Interviewer: How can a nanobody grip a surface of flexible methionines and aromatic rings while also satisfying the charges scattered among them? That is the problem at this site on a nuclear transport factor 2 family protein from a Planococcus species.

The target sequence is: MAIMKTRDFFEQVNQAFLDNDTSFIKENVTEDVVWTMAGEGVIRGKTAFVEFMEKMGMGDDRDGTLTIDNIITEGPQTAVIGKMTGTMEGTMKTYLYCDIYLLDEQQNGKIKELTSFVTEMKE

The starting nanobody is: QVQLVESGGGLVQPGGSLRLSCAASGFTFRKYGMSWVRQAPGEGFEWVSSIGKDGKKDDGDSAKGRFTTSRDDAKNTLYLQMSNLQPEDTGVYYCATPKGRGFAGGLISWGQGTQVTVSS

Designer: It has to cover oily patches without burying unpaired charges. All structures and binding effects here are a model's predictions, presumably reasonable, and none is measured. Numbering runs sequentially along each chain, without an antibody scheme.

Interviewer: What do the binder replacements F27N, S50Q and K99Y do?

Designer: Computed binding goes down. Binder Phe27 originally rests against target Met88 and Glu89, so losing its ring may matter, but the variant cannot be placed reliably enough to tell. The start remains the parent sequence.

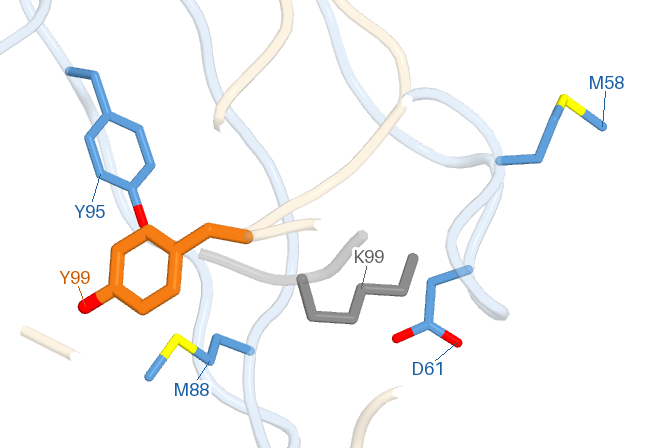
K99Y near target Asp61 and Met88, with the old side chain gray, the new one orange and target residues blue. The close-ups each come from a single predicted structure, whose polar contacts are dashed; the description keeps to bonds found in a majority of the models.

Interviewer: And K53Y, A104G and G105K?

Designer: This trial is computed to be favorable and becomes the parent sequence. In CDR3, Lys105 forms a salt bridge with target Asp99 and lies against Ser116 and Val118, where glycine had no stable contact. That plausibly explains the gain, though no replacement is isolated. Binder Tyr53 finds no steady partner, and Gly104 only grazes the target.

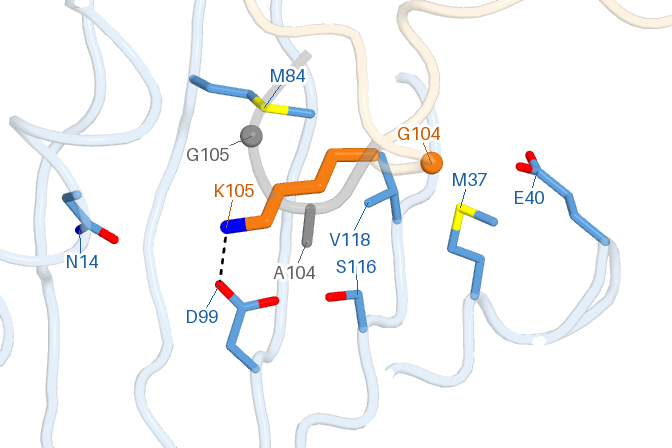
G105K and A104G near target Met37, Asp99 and Val118, with the old binder overlaid on the new pose.

Interviewer: What about D58E, K99Y and K105I?

Designer: Computed binding goes down sharply. Binder Glu58 preserves the salt bridge to target Lys55, and Tyr99 trades target Met88 for Glu89. Uncharged Ile105 cannot pair with target Asp99, a likely cost. The pose also shifts, and binder Tyr32 loses its hydrogen bonds to target Glu89.

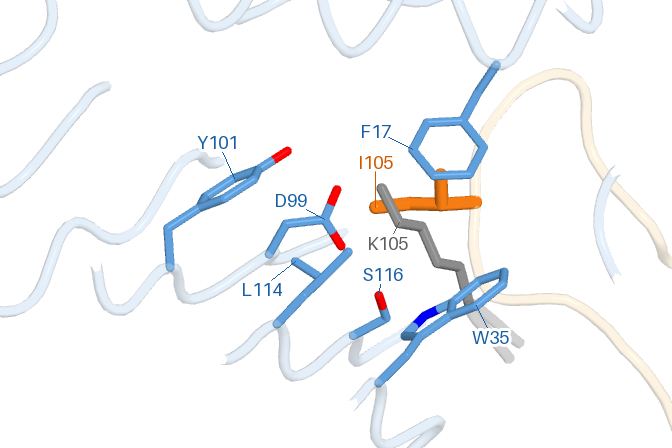
K105I near target Trp35 and Asp99, with the old binder overlaid on the new pose.

Interviewer: How do T28Y, P98R and F103P fare?

Designer: They score far below the parent sequence. Binder Tyr28 keeps the backbone hydrogen bond to target Glu89, but the bonds from the threonine side chain and binder Tyr32 disappear. Arg98 puts a charge against target Met56 and Met58, while Pro103 exchanges target Trp35 for Leu66. Any of these could hurt.

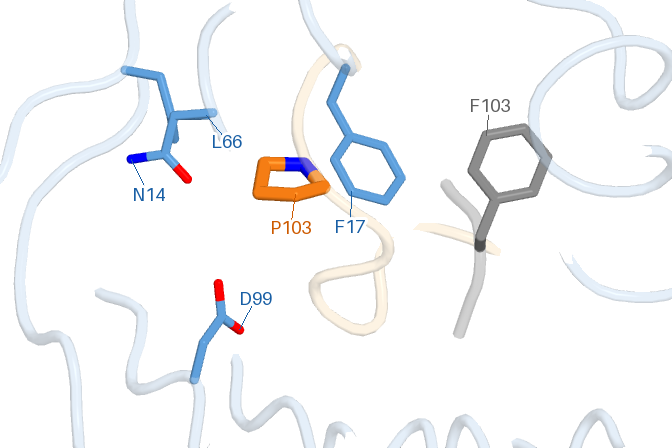
F103P near target Phe17 and Leu66, with the old binder overlaid on the new pose.

Interviewer: What happens with Y53L, R101W and G104R?

Designer: They are computed to be unfavorable. Trp101 leaves target Leu18 for the patch around Met88 and Tyr95, Arg104 pairs with target Asp99, and Leu53 brushes target Gly59. Binder Val2 and Val37 lose methionine contacts, but with such gains the contacts do not clearly explain the decline.

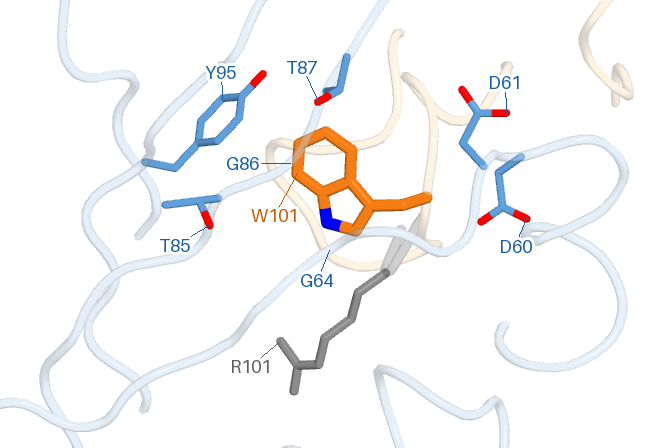
R101W near target Thr85, Gly86 and Tyr95, with the old binder overlaid on the new pose.

Interviewer: And G33R with L107Y?

Designer: Computed binding is about level, so neither is kept. Arg33 hydrogen-bonds to the backbone of target Lys55, and Tyr107 swaps target Tyr95 for Val118. The pose shifts and binder Phe103 leaves target Phe17, so gains and losses may cancel.

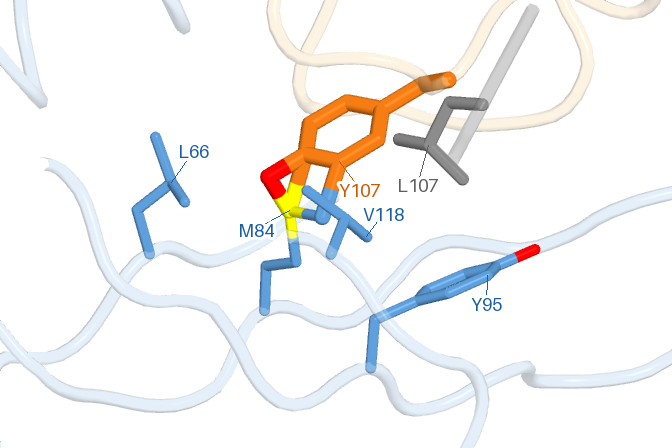
L107Y near target Met84, Tyr95 and Val118.

Interviewer: What comes of G52S, G100F and G106R?

Designer: Computed binding goes up, and all three enter the parent sequence. The glycines made little or no contact. Now Ser52 meets target Met58, Phe100 lies across target Gly86, Thr87, Met88, Lys93 and Tyr95, and Arg106 touches target Phe17 and Met84 while bridging to Asp99. Added coverage and charge pairing probably help together. In the shifted pose, binder Lys105 sits by target Met53 and Met56 instead.

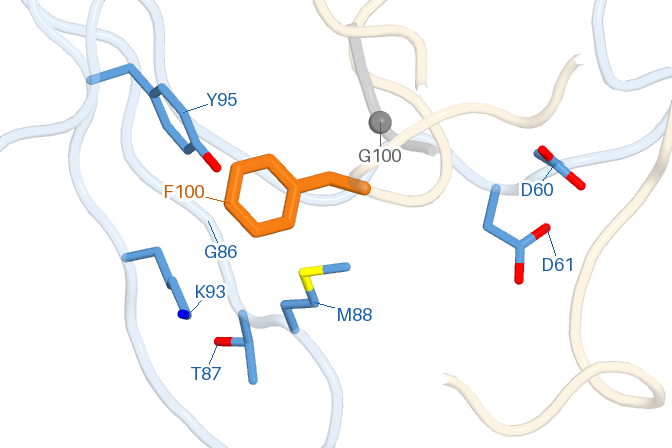
G100F near target Gly86, Thr87, Met88 and Tyr95.

Interviewer: How about K57I, D58S and P98L?

Designer: The trial is computed to be strongly unfavorable. None of the new residues holds a steady contact. Binder Asp58's salt bridge to target Lys55 goes, as does Pro98's contact with target Gly57. Framework Phe45 also loses target Met37 and Glu40, suggesting a disturbance beyond the loops.

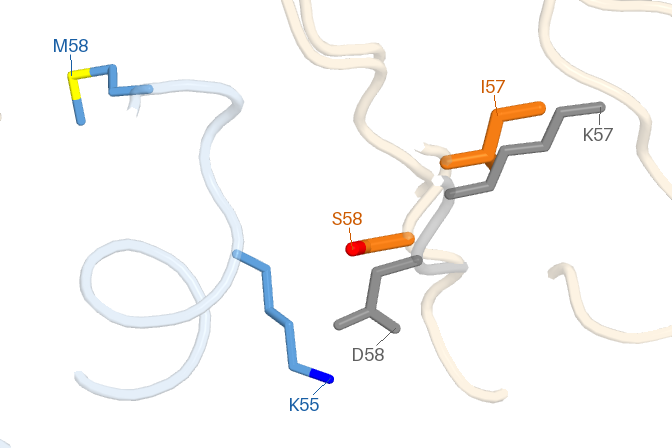
D58S and K57I near target Lys55 and Met58.

Interviewer: What do Y32F, F100R and K105I give?

Designer: A large drop in computed binding. Phe32 lacks the hydroxyl that bonded to target Glu89. Arg100 gains salt bridges to target Asp61 and Asp63 but gives up Thr87, Lys93 and Tyr95. Ile105 reaches target Trp35 and Phe52 yet cannot donate lysine's hydrogen bond to the Met56 backbone. The new contacts apparently fail to compensate.

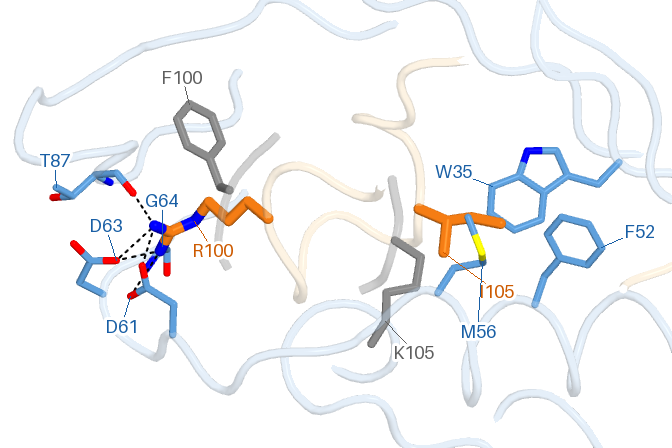
F100R and K105I near target Trp35, Phe52, Asp61 and Asp63.

Interviewer: And K31D with Y32R?

Designer: They score about even with the parent sequence, which stays. Binder position 31 has no stable contact either way. Arg32 loses the hydrogen bond to target Glu89, suggesting that this loss alone does not explain the earlier drops.

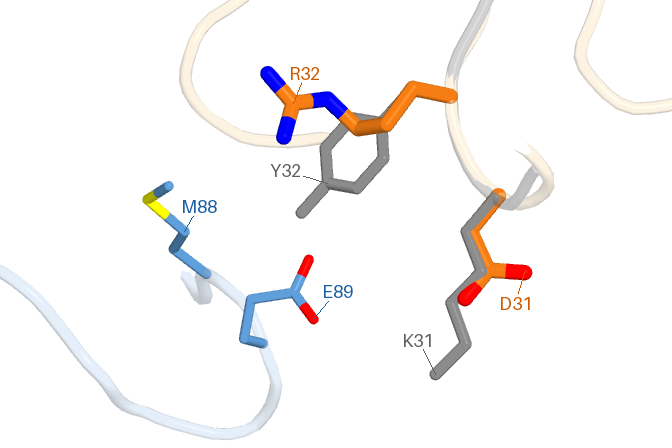
Y32R and K31D near target Met88 and Glu89.

Interviewer: What about R101K, F103S and K105G?

Designer: Computed binding hardly moves, and the parent sequence stands. Lys101 gives up a salt bridge to target Asp61 and approaches the like-charged Arg62, Ser103 loses target Gly64 and Met84, and Gly105 makes only faint contact. Binder Tyr32 gains contacts with target Met88 and the Glu89 backbone, but why the losses cost so little is unclear.

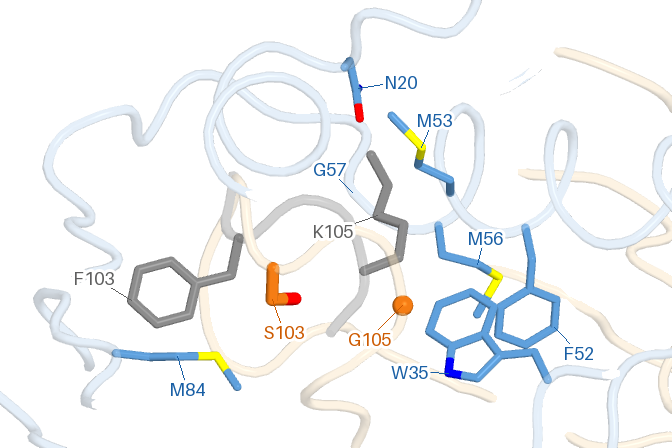
K105G and F103S near target Met53, Met56 and Met84.

Interviewer: How does G33Y with K105G compare?

Designer: It scores above the parent sequence and replaces it. In CDR1, Tyr33 settles against target Met58, an aromatic and sulfur pairing that glycine cannot offer. Removing the lysine may let CDR3 fit closer, since binder Gly102 gains a backbone hydrogen bond with target Gly57. Neither replacement is tested alone.

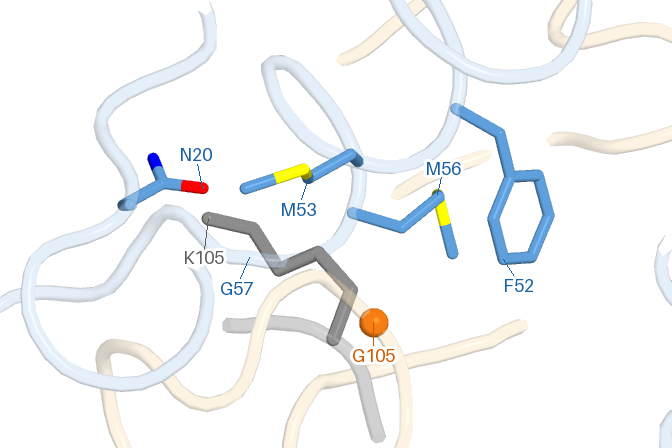
K105G near target Phe52, Met53, Met56 and Gly57.

Interviewer: And K31D with F100M?

Designer: They are computed to be roughly neutral and are not carried forward. Met100 covers the same target patch as phenylalanine, plus Thr85, so a large nonpolar side chain may suffice there. Binder Asp31 again has no steady partner.

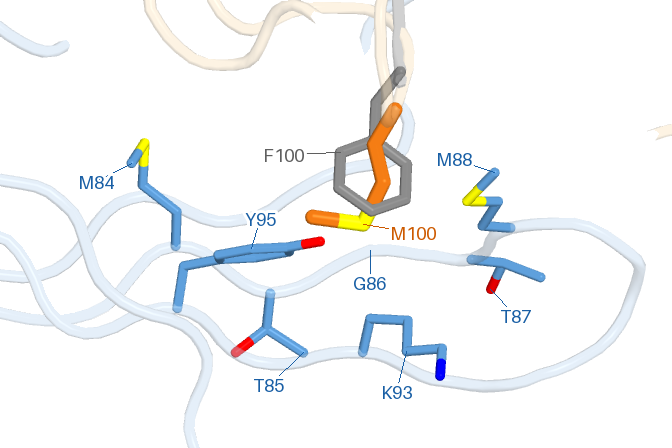
F100M near target Thr85, Gly86, Lys93 and Tyr95.

Interviewer: What happens with T28P, R101L and G105L?

Designer: Computed binding goes down steeply. Pro28 has neither threonine's hydroxyl nor its backbone NH, and loses the hydrogen bonds to target Glu89, as does binder Tyr32. Leu101 only skims target Asp61. Leu105 reaches target Trp35, Phe52 and Met53, though its bulk may disturb the loop's fit.

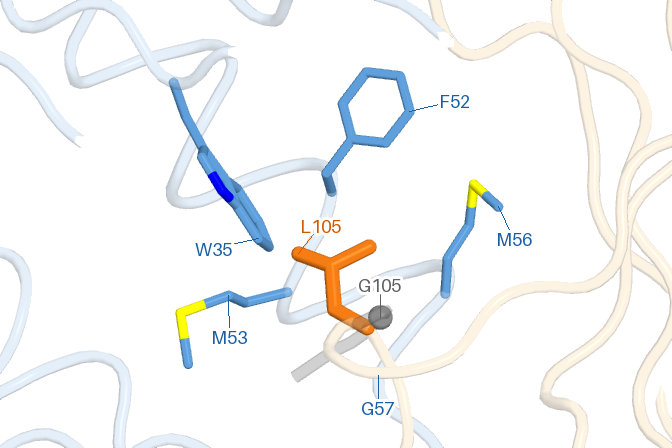
G105L near target Trp35, Phe52 and Met53.

Interviewer: And R101V with G104M?

Designer: The pair scores below the parent sequence. Met104 gains firmer contact with target Phe17 and reaches Asn20, but Val101 scarcely meets target Asp61. Binder Gly102 loses its bond to target Gly57, perhaps because the added bulk displaces the loop.

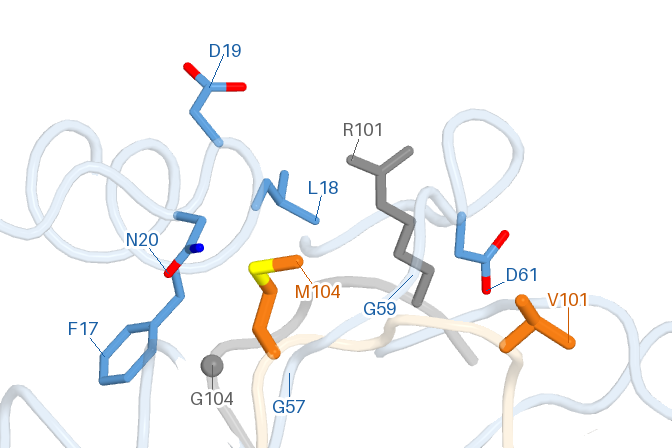
G104M and R101V near target Phe17, Asn20, Gly57 and Asp61.

Interviewer: Which design comes out best?

Designer: The one carrying G33Y, G52S, K53Y, G100F, A104G and G106R, with position 105 back at glycine. Its computed binding is far above the start, and its interface is confidently predicted.

Its sequence is: QVQLVESGGGLVQPGGSLRLSCAASGFTFRKYYMSWVRQAPGEGFEWVSSISYDGKKDDGDSAKGRFTTSRDDAKNTLYLQMSNLQPEDTGVYYCATPKFRGFGGRLISWGQGTQVTVSS

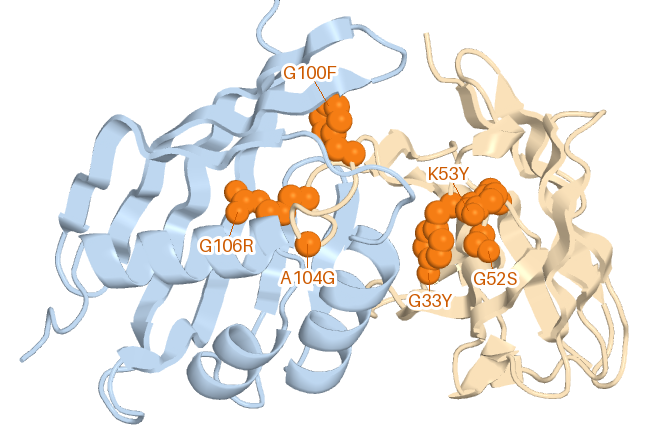
The final complex, with the target pale blue, the binder pale orange and side chains that differ from the start as orange spheres.

Interviewer: What does this target want from a binder?

Designer: The predictions favor broad nonpolar coverage with well-placed polar partners. Framework Phe45, Trp47 and Trp110, never varied here, cover the region around target Glu40, Phe52 and Lys55. A large nonpolar residue at binder position 100 suits the target Tyr95 patch, and binder Tyr33 suits target Met58. The favored polar pairs are binder Arg106 with target Asp99, binder Asp58 with target Lys55, and binder Thr28 with target Glu89.

In this pose, the predictions lean toward glycine at binder positions 104 and 105. They argue against isoleucine or leucine at 105, and against replacing binder Thr28, Asp58 or Pro98, although each warning rests on replacements made in groups.